# Replacements in a nanobody against a Syntrophus DUF3562 protein

The target was a DUF3562 domain-containing protein from Syntrophus, possibly a single domain of it.

Target sequence: MEPLKLGEETERKKHQQSIEDLCRLLEMPMEKISAAYAQELEMMRHTAKIKEFLPILVSRKVKSFLRRP

Starting nanobody, numbered sequentially along the chain: QVQLVESGGGLVQAGDSLTLSCAASGRTFSILVNGWFRQHPGKEREFVASIIVSDGSTYYADSVKGRFTISRDDVKNMVYLQMNSLKPEDTAVYYCAAISADGDNPGSDGFDYWGQGTQVTVSS

In silico complex, binder last:
Amino acid sequence: MEPLKLGEETERKKHQQSIEDLCRLLEMPMEKISAAYAQELEMMRHTAKIKEFLPILVSRKVKSFLRRP
Amino acid sequence: QVQLVESGGGLVQAGDSLTLSCAASGRTFSILVNGWFRQHPGKEREFVASIIVSDGSTYYADSVKGRFTISRDDVKNMVYLQMNSLKPEDTAVYYCAAISADGDNPGSDGFDYWGQGTQVTVSS
């Protein structure tokens, strides 16, 4: 079993932290937040030039989308 | 919402140092990331450096690592780019940019706001 690269693990932890923060902010179930987040991340990661911004950009988009009444 | 104004550009010689400044005004509390981009003559704008406001994390293009440093003064809402060991290849228009919490622009990696640019010219 190959060890994870530190950069990939750090990125995964940042996405997981963003999902957890969104759950608390929006007071919504983890399942719903995780699904919305994963969908937006998949759409963005193929065109993003700077992957370090993805947690910020995906979180911003998920927050905007789900806050609508 | 957010206005960005660069200053500090000019003509210098190879090996010199130069500090660029970016003054932010308006809804500055909404800024999530500050960045610097540059545009060489006839080419597309390229990323140079960024700083994430919440934790101070920085990221640099490979071509400037070890020579350039981005920093931020939270009290003054100033962003700086310290450029050391300048080369003729660094000649470009430098733009200050910001990602905002209220933005939804998919272009330019999410940077919603841009300054007017400041020219840096490095002669050999």

Every structure and binding outcome described here was predicted by computation, and none was measured.

Step 1. S50T/G103Y/D104E made predicted binding much weaker than in the starting design. The binder's S50, in CDR2, had rested against target F53. In CDR3, G103 had made a backbone hydrogen bond to target R60, and D104 a salt bridge with target K61. The variant could not be placed reliably, so it was unclear which of these larger side chains was poorly tolerated.

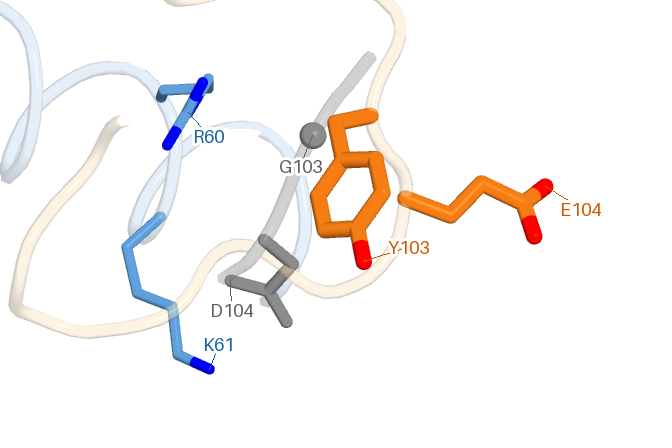
G103Y and D104E near target R60 and K61, with old side chains in gray, new ones in orange and target residues in blue. Here and below, any dashes link polar atoms that lie close in one sampled model; the description keeps to bonds found in a majority of the models.

Step 2. With S108P/D109I in CDR3, computed binding was essentially unchanged. D109 had hydrogen-bonded to the backbone of target loop residues K49 and I50, whereas isoleucine, with no polar side-chain atoms, only grazed the target. P108 gained a backbone hydrogen bond and packing with K49, and the binder's framework E44 formed a salt bridge with that lysine. Gains and losses may have cancelled, and the starting design was kept.

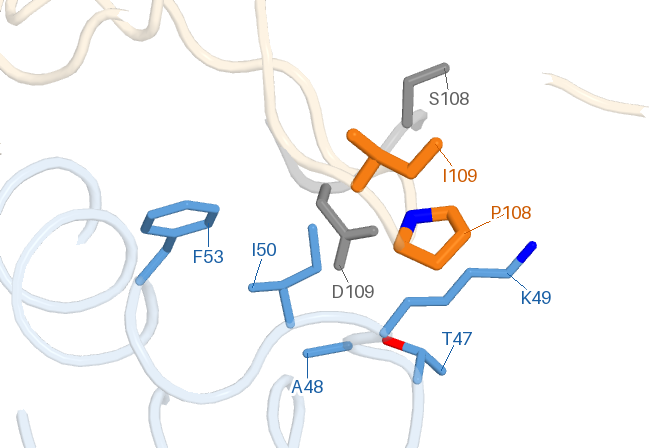
S108P and D109I beside target K49, I50 and F53.

Step 3. Predicted affinity decreased sharply with I99G/A101E/G110E, all in CDR3. I99 had packed against target F53 and L57, a hydrophobic contact that glycine cannot supply. The glutamates replaced small residues at the fringe of target R60. Opposite charges might seem attractive there, but no dependable pose emerged to show a pairing.

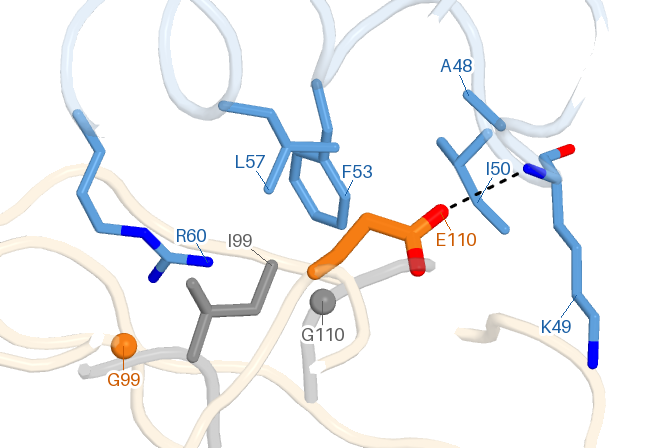
I99G and G110E with target F53, L57 and R60.

Step 4. I99Y/G103S/D109Y was expected to hurt binding badly. Bulky tyrosines replaced the isoleucine against target F53 and L57 and the aspartate that bonded to the target's loop, while G103, next to target R60, gained a side chain. Crowding was a plausible cause, though the modelled complex was too uncertain to confirm it.

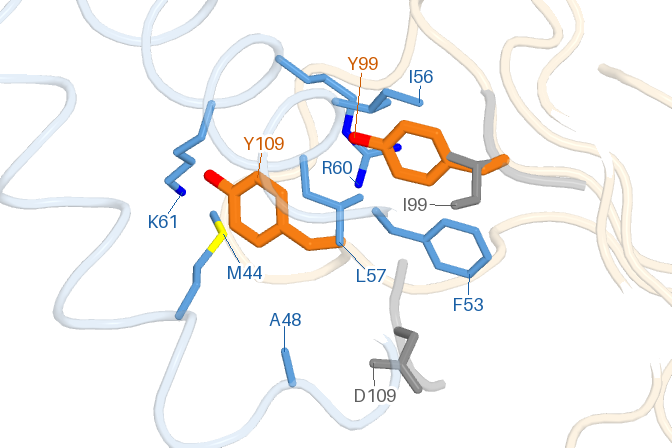
I99Y and D109Y, with the variant laid onto the earlier design's pose, near target F53, I56, L57 and R60.

Step 5. Computed binding went down with D104T/D109I. These replacements removed the CDR3 carboxylates that had engaged target K61 and the backbone of target K49 and I50, and the pose became unreliable. D109I had been tolerated alongside P108 in step 2, so its effect may have depended on its neighbours.

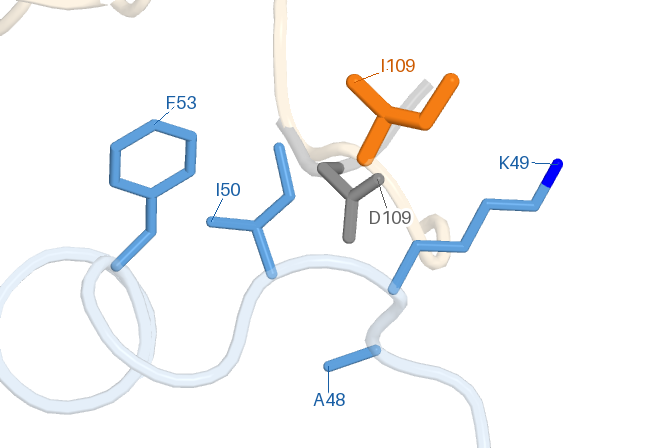
D109I beside target K49, I50 and F53.

Step 6. I99G/D104R left predicted binding far weaker. Glycine again removed the side chain covering target F53 and L57, and arginine put a positive charge where D104 had paired with target K61. Lost packing or charge repulsion could each explain the result, but there was no trustworthy pose to distinguish them.

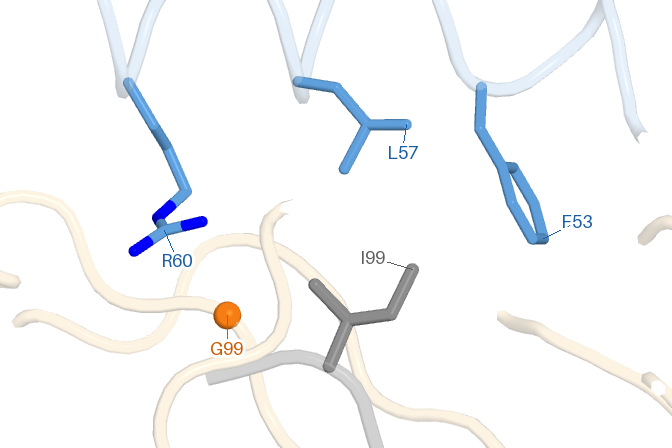
I99G with target F53, L57 and R60.

Step 7. For Y59F/D112N, predicted affinity decreased. Y59, in CDR2, had lain against target E52, and D112, in CDR3, had formed a salt bridge with target R60. Both replacements roughly preserved shape, removing a hydroxyl and a charge respectively. This suggested that at least one of those features mattered, although the variant's placement was uncertain.

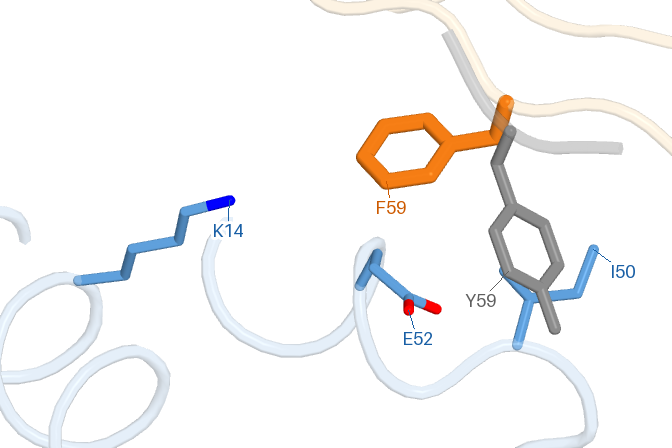
Y59F near target K14, I50 and E52.

Step 8. Y59G/G103R was expected to hurt binding. Without its ring, binder position 59 lost contact with target E52. R103 kept the hydrogen bond to target R60, which needed only its backbone. Elsewhere, the binder's D109 lost its bonds to the target loop, and new contacts, such as framework F47 against target F53, apparently did not compensate. The starting design remained the best design so far.

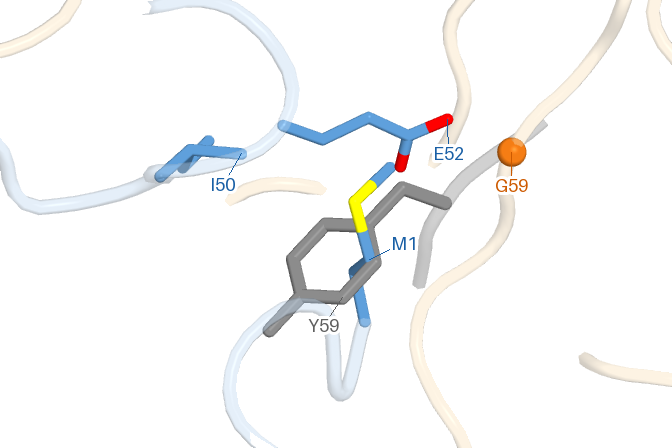
Y59G near target I50 and E52.

Step 9. With S54K/F111M, predicted binding was much stronger. S54, in CDR2, had made no lasting contact, but the longer, positive lysine reached target D21 and formed a salt bridge. In CDR3, flexible M111 packed against target F53 as phenylalanine had. The hold on the target loop also changed: binder D109 lost its hydrogen bonds, while binder S108 bonded to the K49 backbone, E44 paired with K49, and framework F37 packed against target I50. The new salt bridges were likely contributors, though neither replacement was tested alone. Both were carried forward.

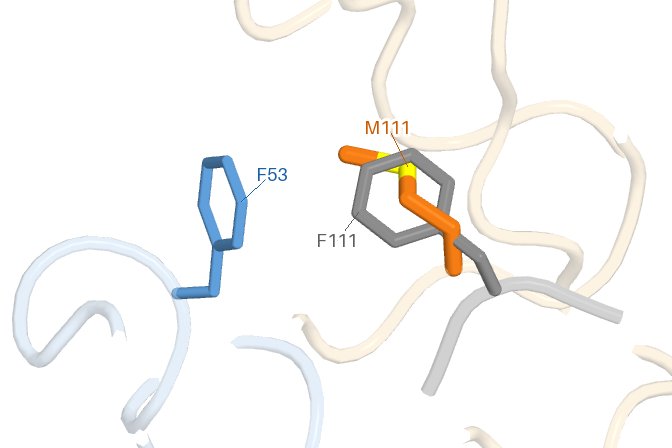
F111M against target F53.

Step 10. Computed binding went down steeply when S50K/Y59D/S108R was added. In the best design so far, S50 sat against target F53, Y59 packed on target E52 and hydrogen-bonded to target K14, and S108 held target K49. The replacements put a charge beside an aromatic ring and like charges beside E52 and K49. Any of these could have been unfavorable, and no reliable pose was found.

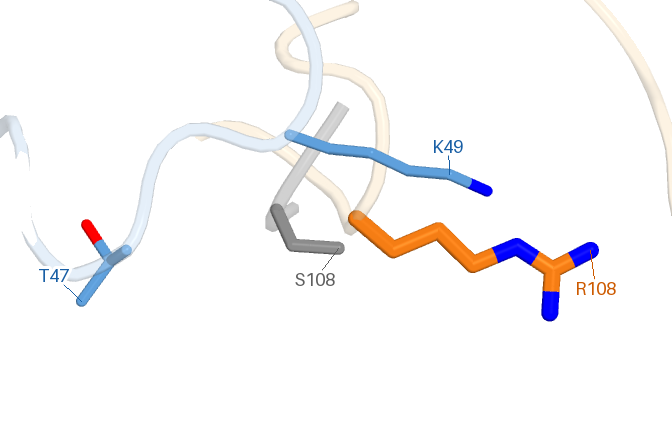
S108R near target T47 and K49.

Step 11. Predicted affinity increased with S108P/D109T. Proline preserved the backbone hydrogen bond and packing with target K49, and its ring may have steadied CDR3. D109 had by now only brushed the target, whereas threonine packed against target I50, plausibly a better neighbour for that hydrophobic side chain than a carboxylate. This became the best design so far.

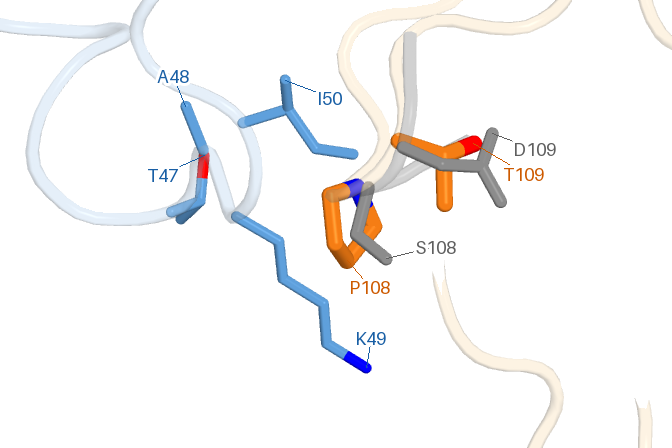
S108P and D109T beside target T47, A48, K49 and I50.

Step 12. F29S/D104T made no appreciable difference to predicted binding. Binder position 29, in CDR1, had no steady contact with either side chain. T104 gave up the salt bridge with target K61 and only skimmed the surface, suggesting that this bridge was dispensable in the current design. The pair was not kept.

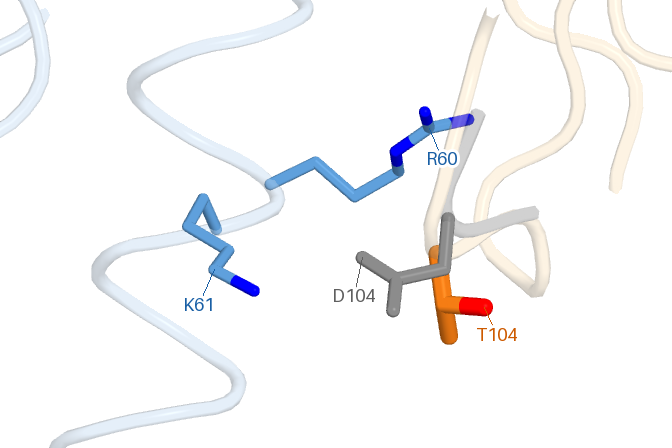
D104T near target R60 and K61.

Step 13. S50Y/Y59P/D112N was expected to hurt binding severely. Y50 still packed against target F53, but P59 lost contact with target E52, and neutral N112 could not keep the salt bridge with target R60. Those losses echoed step 7, though the extra bulk at binder position 50 may also have contributed.

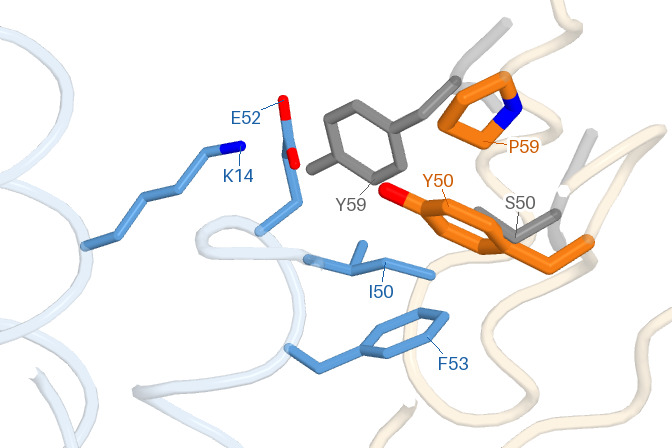
S50Y and Y59P near target K14, I50, E52 and F53.

Step 14. Predicted binding was far weaker with S50M/S100A/P108A. In CDR3, A100 retained the backbone hydrogen bond to target R60, while A108 still touched target K49 but lost the bond to its backbone. M50 packed against target F53, and the binder's F37 and F47 gained contact with that ring as CDR1 residue V33 lost it. Methionine may have disturbed the fit around F53, but its effect could not be separated from the others.

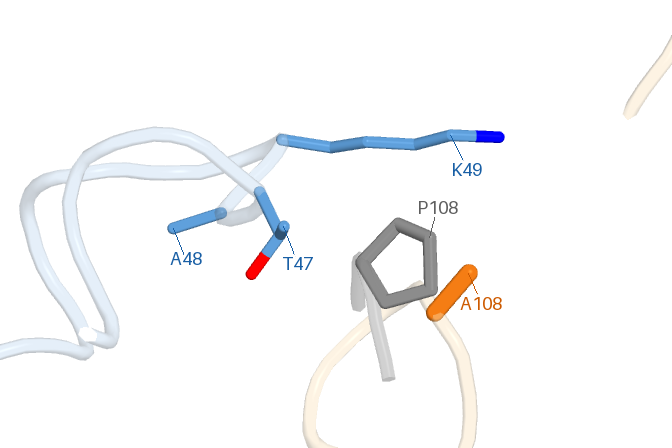
P108A beside target T47, A48 and K49.

Step 15. F29S/T58L/T109I was expected to help binding. Neither binder position 29 nor position 58, in CDR2, made a steady contact before or after. I109 traded threonine's packing on target I50 for glancing contacts with target K49, I50 and F53. The contacts therefore did not explain the gain. All three replacements were carried forward.

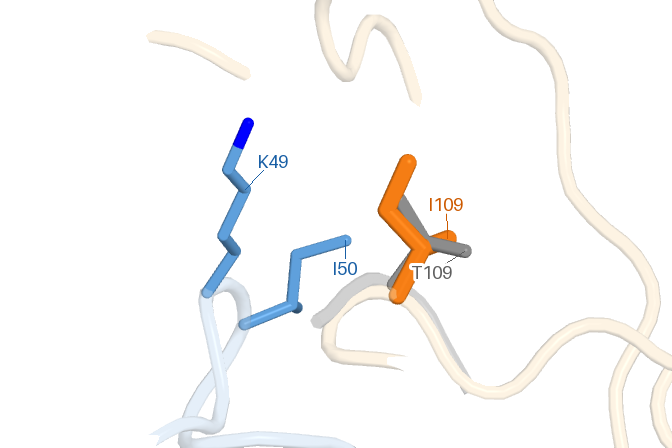
T109I beside target K49 and I50.

Step 16. With V33A/S50N/I109V, predicted affinity decreased greatly. The shorter A33 still touched target F53 but no longer packed on target I56. N50 brought a larger polar group against F53, and V109 packed on target K49 and I50. Other contacts appeared, including binder I99 against I56, yet these apparently did not offset a poorer fit around F53 and I56.

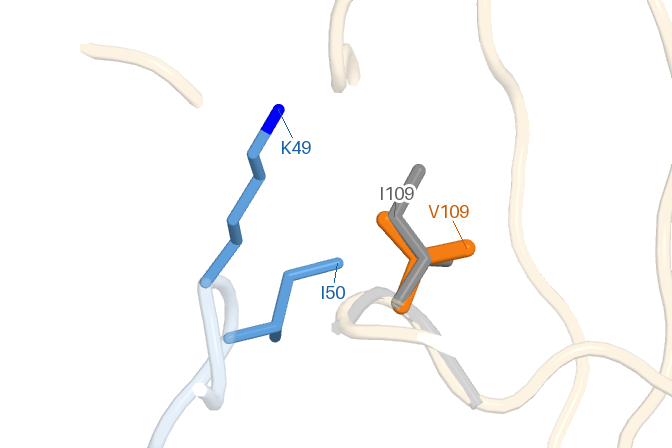
I109V beside target K49 and I50.

The best design overall came from step 15. It carried F29S/S54K/T58L/S108P/D109I/F111M and had a confidently modelled interface, with predicted binding much stronger than at the start.

Final sequence: QVQLVESGGGLVQAGDSLTLSCAASGRTSSILVNGWFRQHPGKEREFVASIIVKDGSLYYADSVKGRFTISRDDVKNMVYLQMNSLKPEDTAVYYCAAISADGDNPGPIGMDYWGQGTQVTVSS

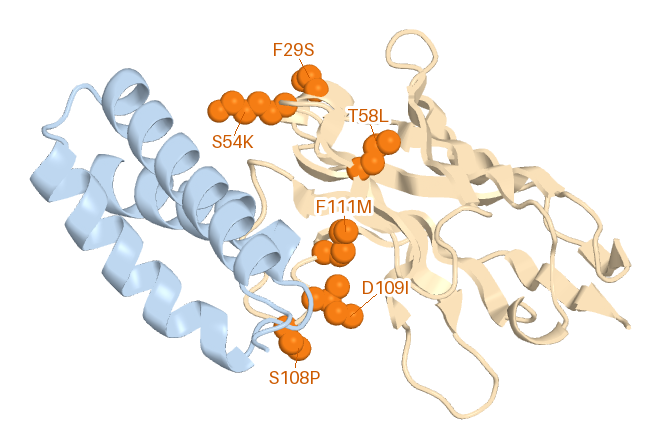
The final complex, with the target in pale blue, the binder in pale orange and side chains that differ from the start as orange spheres.

For this target, the predictions favored hydrophobic cover of F53, I56 and L57, supplied by the binder's L32, V33, F47, I52, I99 and M111, with a small serine at binder position 50. At the target's K49 and I50 loop, they favored binder F37 and F47 for packing, E44 for charge pairing, P108 for a backbone hydrogen bond, and an uncharged threonine or isoleucine at 109. Around this core, complementary charges paired binder K54 with target D21, binder D55 with target K14, and binder D112 with target R60. The backbones of binder S100 and G103 also held R60, and binder Y59 lay against target E52.

The predictions disfavored variants that enlarged binder S50, shrank V33, replaced I99 or Y59, neutralized D112, or set like charges together. Since replacements always came in groups, these patterns are inferences about individual positions rather than isolated effects.